User: The target is a universal stress protein from Bacillales.

Target sequence: MYKRILIAVDGSENSQRAAYHAAWLATVSPNASVTVLYVLNYDRTRTDVILDADVADLHLKRKEQIEPILDIFGKQQVKHELVIRHGEPSPTIVAYANEEQFDLVIIGSRGLNSFQEMLLGSVSHKVAKRVTAPVLIIK

Starting minibinder: GTREERADLDGAPALLIVVAEPRPGGRIRYTIYAFLTDPNGEEYLAVFPVEDDPDLAERRVPEFYALMRALVAQ

Structure prediction before any mutation:
Amino acid sequence: MYKRILIAVDGSENSQRAAYHAAWLATVSPNASVTVLYVLNYDRTRTDVILDADVADLHLKRKEQIEPILDIFGKQQVKHELVIRHGEPSPTIVAYANEEQFDLVIIGSRGLNSFQEMLLGSVSHKVAKRVTAPVLIIK
Amino acid sequence: GTREERADLDGAPALLIVVAEPRPGGRIRYTIYAFLTDPNGEEYLAVFPVEDDPDLAERRVPEFYALMRALVAQ
């Protein structure tokens, strides 16, 4: 039974599948809430320029990636909030999950076909090794 | 050390791998990796840090089974 669930999302189909599982677990857990963590990794490759067209494109991508996930929780009447952070996905997820003391962390495992591929340094496995809460990984 | 255990969760087979890692001060960190295939063929991996804290273990092991049963039931 989980009361404080974190789901880390990047807007992929794997994130939407993970959101459906998070919503299900929240509905079977009394008074559960879901925090949606979206990590923006802008500063990795860019130092510089925001043009008007770039801003509009960013807003469209954010809307396309986040709204379907929030809609899943809203339609199922699951208490939820959106949190946006900047940085590298794995260390940002770990820091946030440990700082905020979640009961369960749910993440998608993009493109993996086997357990061996996951153990070869996937973001989801790196998160699972360092987060103090249980981690559920959705393929 | 690594230990394997197989379980049946309401007709869904589960493979549990318990990894024990030595820590400074003679303590042992335990982590449970649980691989579950539900009746629809969906695959899940749950990772449970259980450390050598008996109070945490008493809470998390039942939570682990409850999580797995909830996933099978959806």
């Amino acid at each position: 039974m989980y009361k404080r669930i974190l789901i880390a999302v990047d807007g992929s189909e794997n994130s939407q599948r993970a959101a459906y599982h998070a919503a299900w677990l929240a509905t079977v857990s009394p008074n559960a809430s879901v925090t949606v963590l979206y990590v923006l990794n802008y500063d990795r490759t860019r130092t510089d320029v925001i043009l008007d067209a770039d801003v509009a494109d960013l807003h469209l991508k954010r809307k396309e990636q986040i709204e379907p996930i929030l809609d899943i929780f809203g339609k199922q009447q699951v208490k939820h909030e959106l949190v946006i952070r900047h940085g590298e996905p794995s260390p940002t997820i770990v820091a946030y999950a440990n700082e905020e003391q979640f009961d369960l962390v749910i993440i998608g495992s993009r493109g993996l076909n086997s357990f061996q591929e996951m153990l070869l340094g996937s973001v989801s496995h790196k998160v699972a090794k360092r987060v103090t809460a249980p981690v559920l990984i959705i393929k | 050390g690594t230990r394997e255990e197989r379980a049946d969760l309401d007709g869904a087979p589960a493979l549990l791998i318990v990894v024990a890692e030595p820590r400074p001060g003679g303590r042992i960190r335990y982590t449970i990796y649980a691989f579950l295939t539900d009746p629809n063929g969906e695959e899940y991996l749950a990772v449970f840090p259980v450390e050598d804290d008996p109070d945490l273990a008493e809470r998390r092991v039942p939570e682990f089974y409850a999580l797995m049963r909830a996933l099978v039931a959806q």

The structures and effects discussed here are a model's predictions, likely but not verified by measurement.

The binder's Tyr44 rests against target His21 and Ile138. In what direction, if any, would Tyr44→Gln move binding?

Advisor: Downward, in the prediction. Gln44 keeps target Ile138 but leaves His21, and the binder's Arg29 and Pro49 also lose contacts. A polar amide probably covers this patch less well than a ring.

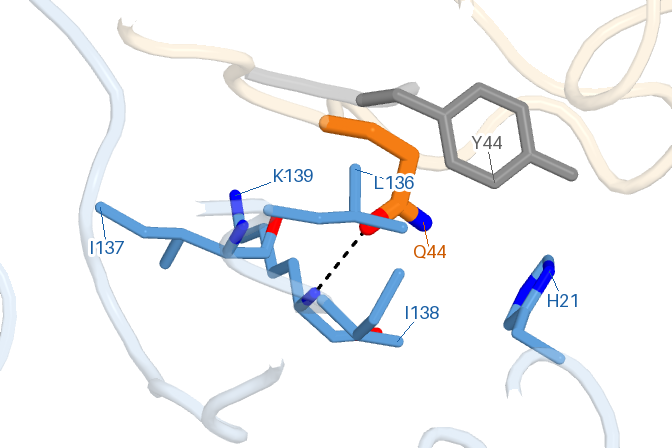
Tyr44→Gln near target His21 and Ile138, with the old side chain grey, the new one orange and target residues blue. Only one of the repeated predictions is pictured each time, with dashes for its possible hydrogen bonds; the discussion ignores those that don't recur across predictions.

User: Binder Ala73 grazes target Trp24. Following Ala73→Gly, how does the variant compare with the incumbent, the best design so far?

Advisor: It is predicted to bind comparably, so the start stays. Gly73 also grazes Trp24, suggesting that the methyl group adds little.

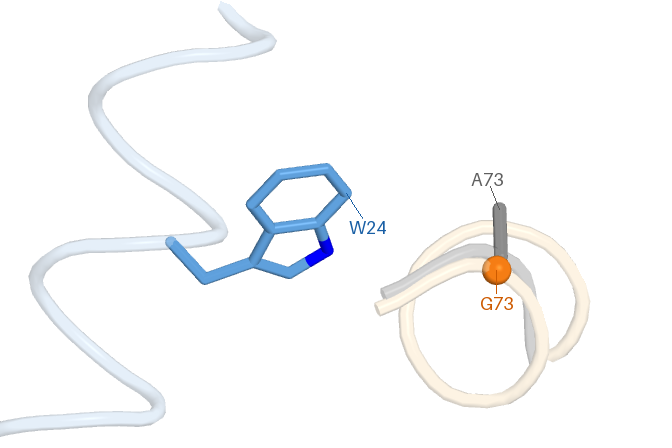
Ala73→Gly beside target Trp24.

User: In the binder's helix, Glu63 makes a backbone hydrogen bond to target Tyr2, and Leu67 nestles against target Tyr2, Leu25 and Leu104. Does Glu63→Arg + Leu67→Glu favour or disfavour binding?

Advisor: It strongly disfavours predicted binding. Arg63 only brushes target Met1, while Glu67 hydrogen-bonds to Tyr2 but leaves both leucines. A charge in this greasy patch is a likely cost, though neither edit is isolated.

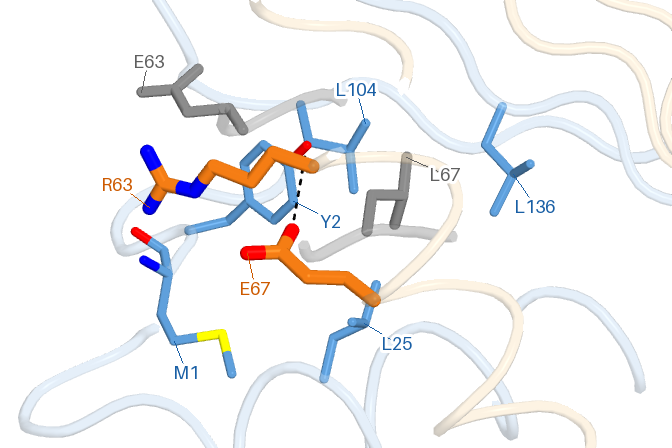
Glu63→Arg + Leu67→Glu near target Met1, Tyr2, Leu25 and Leu104.

User: Binder Arg60 hydrogen-bonds to the backbone of target Thr132 and touches Pro134; binder Leu71 touches target Leu136. Is complex formation favoured or disfavoured by Arg60→Gln + Leu71→Val?

Advisor: Favoured, as modelled, and this variant becomes the incumbent. Gln60 has no lasting target contact, Val71 keeps Leu136, and binder Ala66 gains target Met1. These contacts do not readily explain the gain or assign it to either edit.

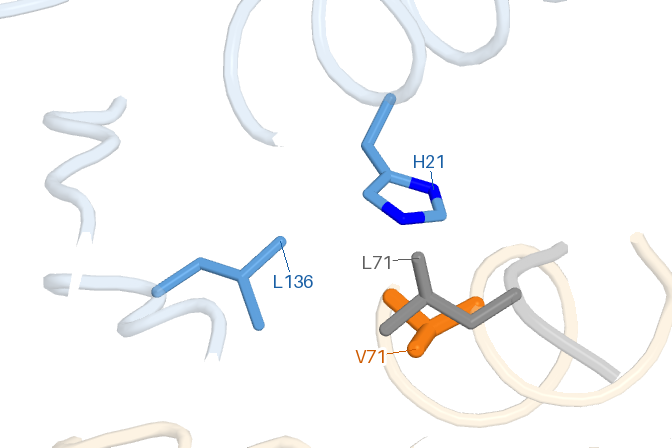
Leu71→Val near target His21 and Leu136.

User: Binder Pro49 lies against the target loop at Thr132 and Ala133. Which way, if any, would Pro49→Val move binding?

Advisor: Downward, by the prediction. Val49 leaves those residues and merely skims target Ala128 and Lys129. Proline's compact ring may fit the loop better.

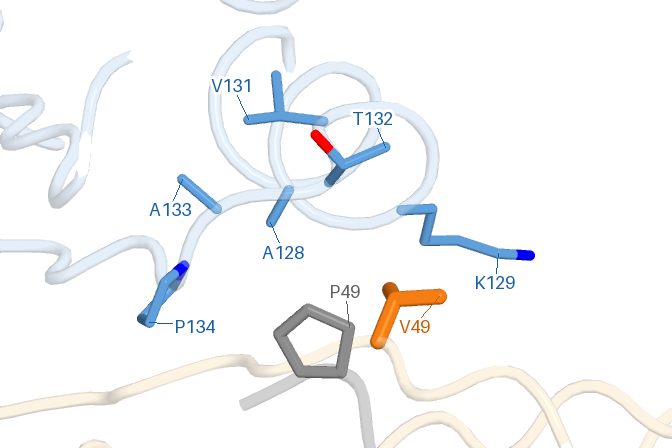
Pro49→Val near target Ala128, Lys129, Thr132 and Ala133.

User: Binder Ala46 lightly touches target Val135 and Leu136; binder Val47 touches target Ala128 and pairs backbones with Val135. How does Ala46→Met + Val47→Trp compare with the incumbent?

Advisor: It is predicted to bind far worse. The binder can no longer be placed reliably, so there are no new contacts to read. Bulkier side chains plausibly hold the paired strands apart.

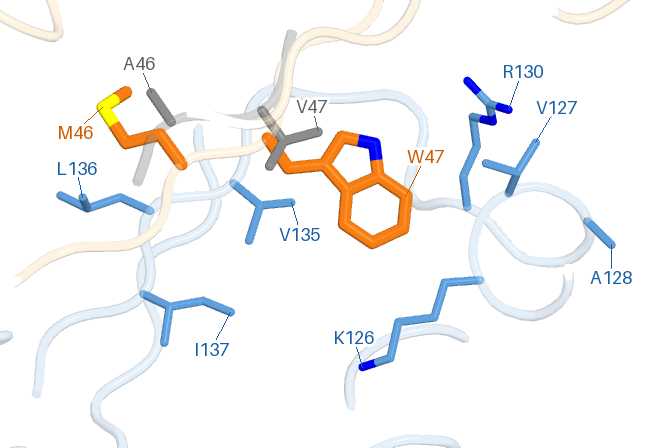
Ala46→Met + Val47→Trp near target Ala128, Val135 and Leu136.

User: Comment on whether Pro49→Ile, replacing the ring beside target Thr132 and Ala133, favours or disfavours binding.

Advisor: It heavily disfavours modelled binding. Ile49 leans on target Lys129 instead, and binder Ala66 loses target Met1. This larger branched side chain seems to fit even less well than valine.

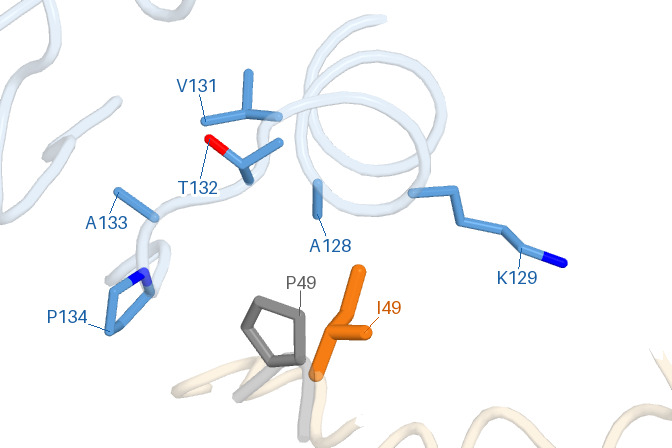
Pro49→Ile near target Lys129, Thr132 and Ala133.

User: Binder Glu43 touches target Phe115 and holds Lys139 through a salt bridge and a backbone hydrogen bond. Binder Leu67 meets target Tyr2, Leu25 and Leu104, and binder Val71 meets target Leu136. Is complex formation favoured or disfavoured by Glu43→Lys + Leu67→Phe + Val71→Ile?

Advisor: Strongly disfavoured, in the model. Phe67 adds Leu136 and Ile71 retains it, but Lys43 loses both bonds to Lys139. Charge reversal beside that lysine is the likeliest cause, although the larger helix residues could contribute.

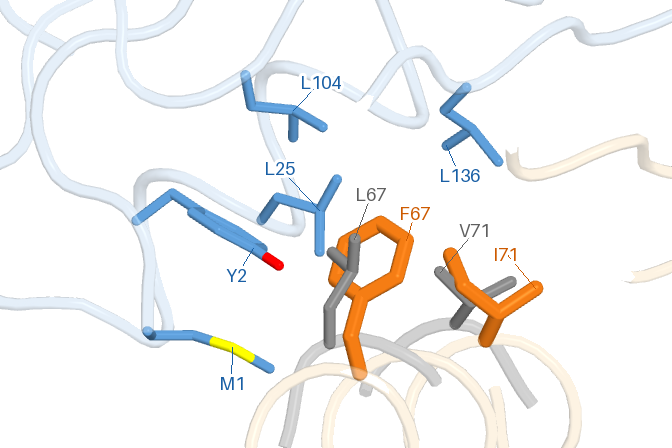
Leu67→Phe + Val71→Ile near target Tyr2, Leu25, Leu104 and Leu136.

User: In the incumbent, Tyr44 hydrogen-bonds to target His21 and lies against it, Leu136 and Ile138. In what direction would Tyr44→Met move binding?

Advisor: Upward, as computed, and Met44 is carried forward. It touches His21 and Ile138 without the hydrogen bond. Given that glutamine fares worse than tyrosine, a flexible nonpolar side chain appears to suit this spot.

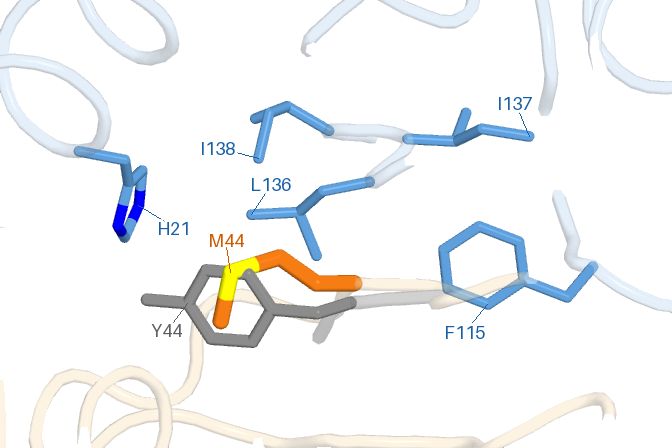
Tyr44→Met near target His21, Leu136 and Ile138.

User: With Met44 in place, binder Pro49 touches target Ala133. How does Pro49→Val compare with this incumbent?

Advisor: It is expected to bind worse. Val49 shifts to target Lys129, and binder Glu43 loses its backbone bond to target Lys139. Proline may help to align the whole strand.

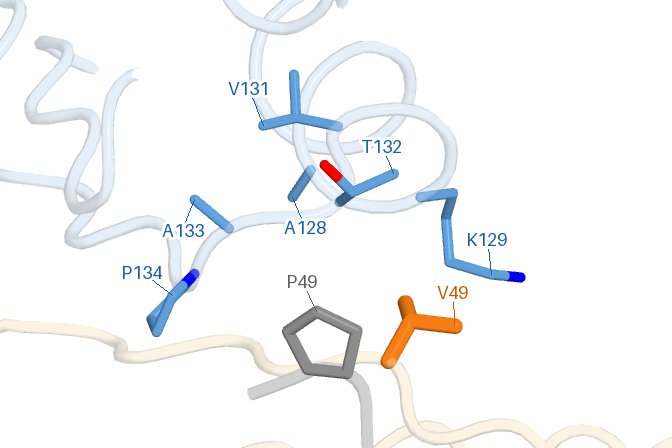
Pro49→Val near target Lys129 and Ala133.

User: Binder Tyr33 touches target Leu119 and hydrogen-bonds to His125. Binder Phe35 covers target Phe115 and Leu119, and binder Met44 meets target His21 and Ile138. Does Tyr33→Phe + Phe35→Val + Met44→Tyr favour or disfavour binding?

Advisor: It disfavours predicted binding. Phe33, lacking the hydroxyl, loses His125, the shorter Val35 loses Leu119, and Tyr44 keeps both neighbours. The losses may matter, but undoing Met44 could account for the drop by itself.

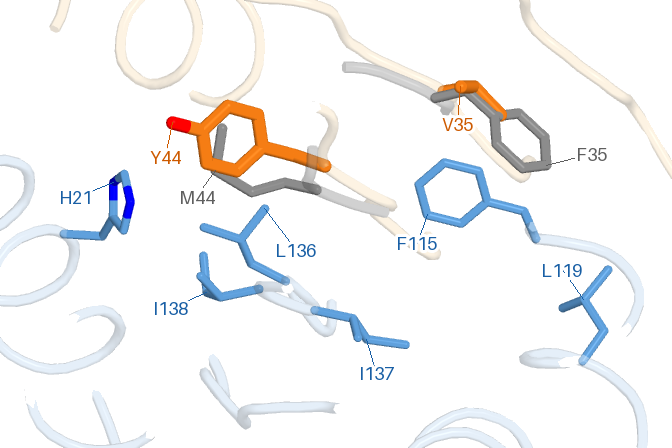
Phe35→Val + Met44→Tyr near target His21, Phe115, Leu119 and Ile138.

User: Binder Glu63 has its backbone bond to target Tyr2, and binder Leu67 still meets target Tyr2, Leu25 and Leu104. Is complex formation favoured or disfavoured by Glu63→Tyr + Leu67→Met?

Advisor: Disfavoured, according to the model. Tyr63 keeps the bond and adds target Met1, but Met67 loses Leu104 and binder Val71 loses target Leu136. Branched leucine may seat the helix better, though the edits cannot be separated.

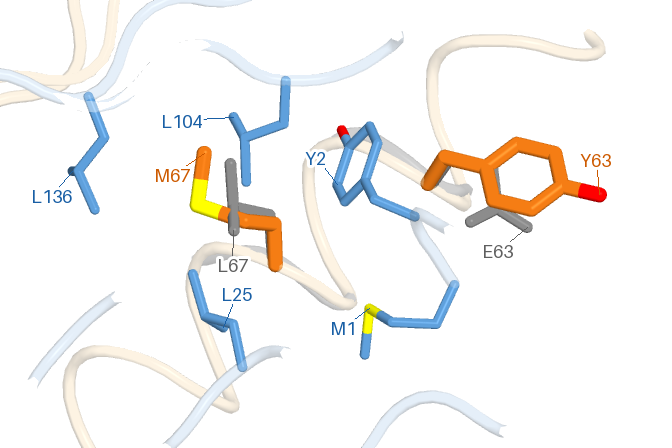
Glu63→Tyr + Leu67→Met near target Met1, Tyr2, Leu25 and Leu104.

User: Binder Ala46 only just reaches target Val135 and Leu136. Which way would Ala46→Lys move binding?

Advisor: Sharply downward, in the prediction, with no reliable bound arrangement. Alanine's light contact probably conceals a tight space, with no room for a long, charged side chain.

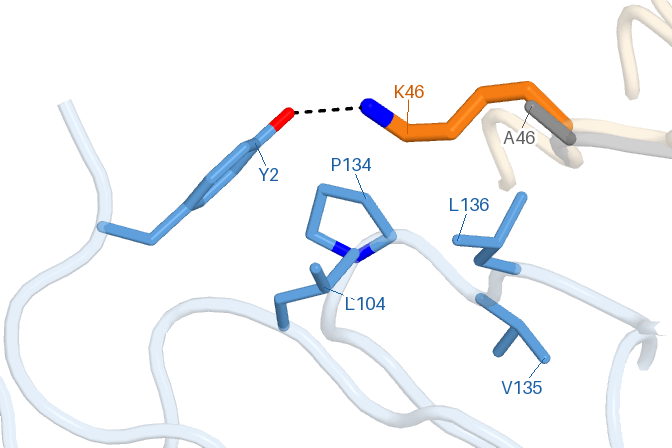
Ala46→Lys near target Pro134, Val135 and Leu136.

User: Binder Asp38 brushes target His21. Following Asp38→Ser, how does the variant compare with the incumbent?

Advisor: Its computed binding is comparable, so Asp38 stays. Ser38 makes no persistent contact, while binder Glu42 settles against His21. The aspartate seems to contribute little.

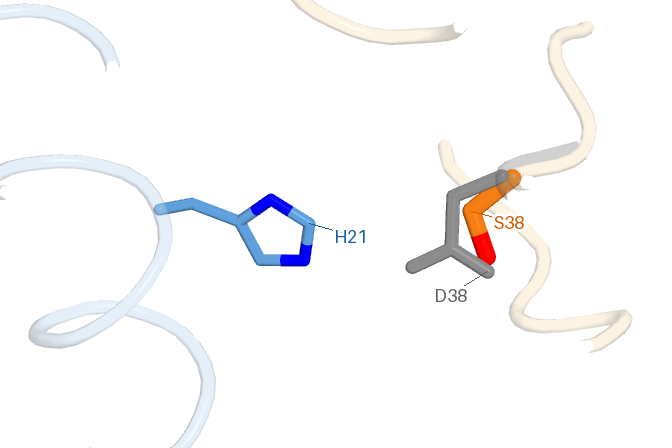
Asp38→Ser beside target His21.

User: Binder Glu42 forms a salt bridge with target Arg17 and a hydrogen bond with His21; binder Glu63 has its backbone bond to target Tyr2. Does Glu42→Ile + Glu63→Tyr favour or disfavour binding?

Advisor: It greatly disfavours modelled binding. Ile42 disengages, Tyr63 scarcely reaches Tyr2, and binder Met44 loses His21. Isoleucine cannot replace the carboxylate's polar bonds, which probably matters, but Tyr63 may share the blame.

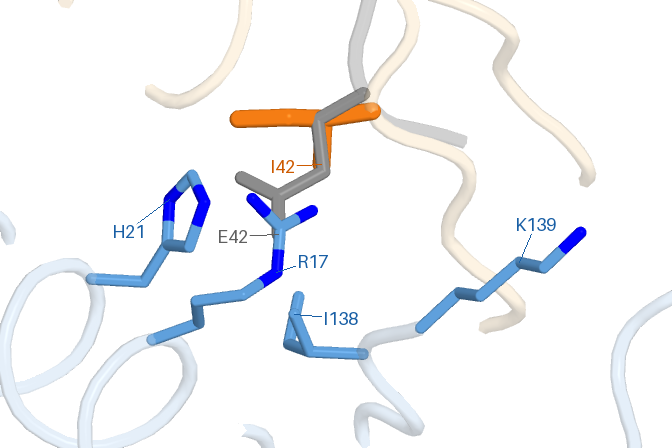
Glu42→Ile near target Arg17 and His21.

User: Is complex formation favoured or disfavoured by Pro49→Thr, where the proline rests on target Ala133?

Advisor: Disfavoured, as predicted. Thr49 only skims target Ala128 and Thr132, and binder Glu43 loses its backbone bond to target Lys139. This again suggests that proline helps to position the strand.

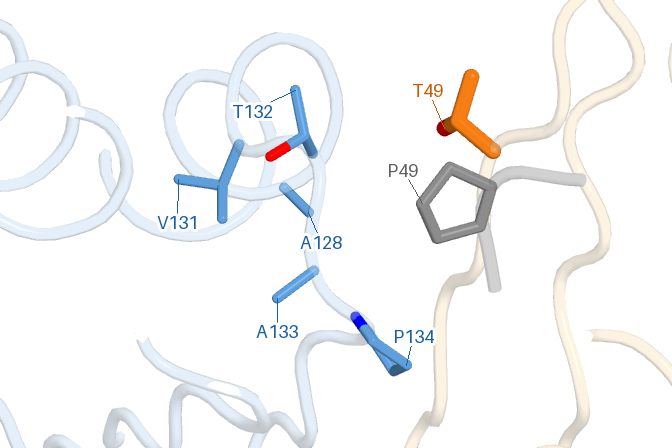
Pro49→Thr near target Ala128, Thr132 and Ala133.

User: Binder Met44 touches target His21 and Ile138, and binder Phe48 lies on target Pro134. In what direction would Met44→Phe + Phe48→Asn move binding?

Advisor: Downward, in the model. Phe44 adds target Leu136, but Asn48 hardly reaches Pro134. Losing an aromatic face against proline is a plausible cost, as is giving up methionine.

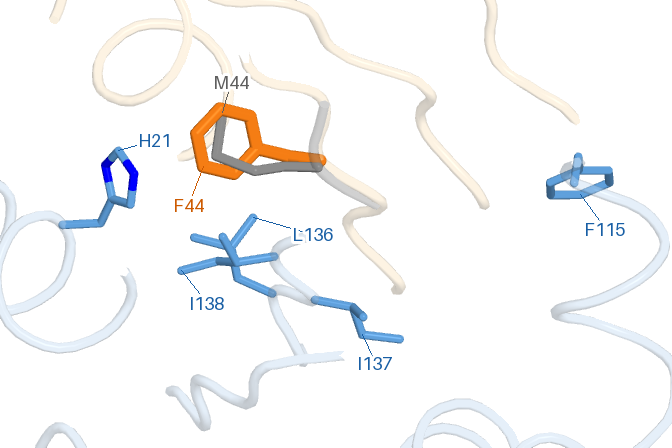
Met44→Phe near target His21, Leu136 and Ile138.

User: The binder's Asp38 grazes target His21, its Pro49 touches target Ala133, and its Val71 meets target Leu25 and Leu136. How does Asp38→Leu + Pro49→Val + Val71→Leu compare with the incumbent?

Advisor: It is predicted to bind better, and all three edits are carried forward. Leu38 still only grazes His21, whereas Leu71 reaches it while keeping both leucines. Val49 moves to target Lys129, which loses a salt bridge with binder Glu21 and lies near the like-charged binder Arg29. Since Val49 alone fares worse, the gain probably comes from fuller packing by Leu71, from Leu38, or from the combination.

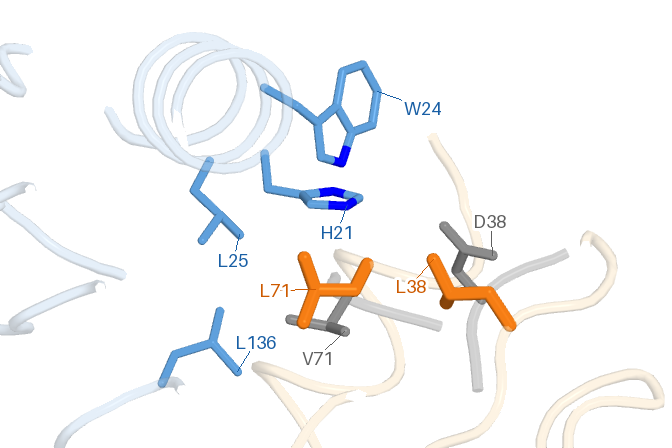
Asp38→Leu + Val71→Leu near target His21, Trp24, Leu25 and Leu136.

User: Binder Val49 now leans on target Lys129. Does Val49→Thr favour or disfavour binding?

Advisor: It disfavours computed binding. Thr49 holds no stable contact, and binder Glu43 loses its backbone bond to target Lys139. Swapping a methyl for a hydroxyl probably weakens packing against the hydrocarbon stem of Lys129.

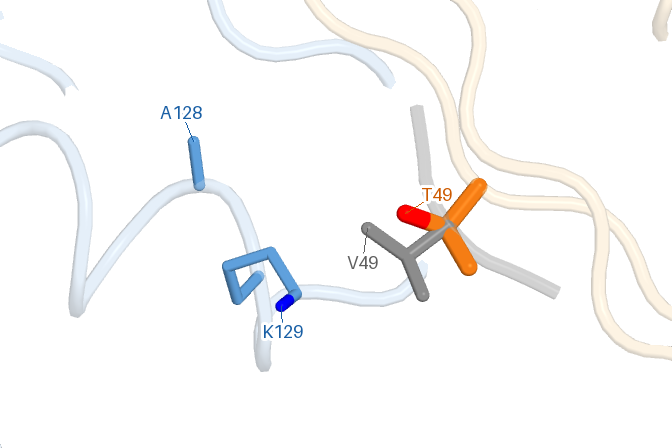
Val49→Thr near target Ala128 and Lys129.

User: Which design is best overall?

Advisor: The one carrying Asp38→Leu + Tyr44→Met + Pro49→Val + Arg60→Gln, with position 71 back at leucine. It is predicted to bind far better than the start, with a confidently modelled interface.

Its sequence: GTREERADLDGAPALLIVVAEPRPGGRIRYTIYAFLTLPNGEEMLAVFVVEDDPDLAERQVPEFYALMRALVAQ

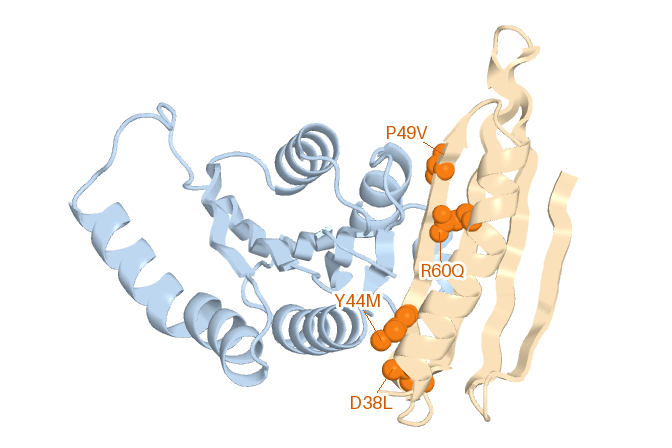
The final complex, with the target pale blue, the binder pale orange and side chains that differ from the start as orange spheres.

User: What does this target want from a binder?

Advisor: The predictions favour a strand whose Glu43, Leu45 and Val47 pair backbones with target Lys139, Ile137 and Val135. Along that binder strand, single edits support flexible, nonpolar methionine at 44 and small alanine at 46. At 49, proline beats valine, threonine and isoleucine when changed alone, even though the best design carries valine.

Combined edits give less certain support for the binder's acidic residues at 42 and 43, facing target Arg17 and Lys139, and for its aromatics: Phe48 on target Pro134, and Tyr33 and Phe35 over target Phe115, Leu119 and His125. On the binder's helix, the predictions favour leucine at 67, against target Tyr2, Leu25 and Leu104, and a nonpolar residue at 71, against target Leu136.

They argue against bulk at binder positions 46 and 47, charge at 46 or 67, lysine at 43, polar amides at 44 or 48, and isoleucine or threonine at 49.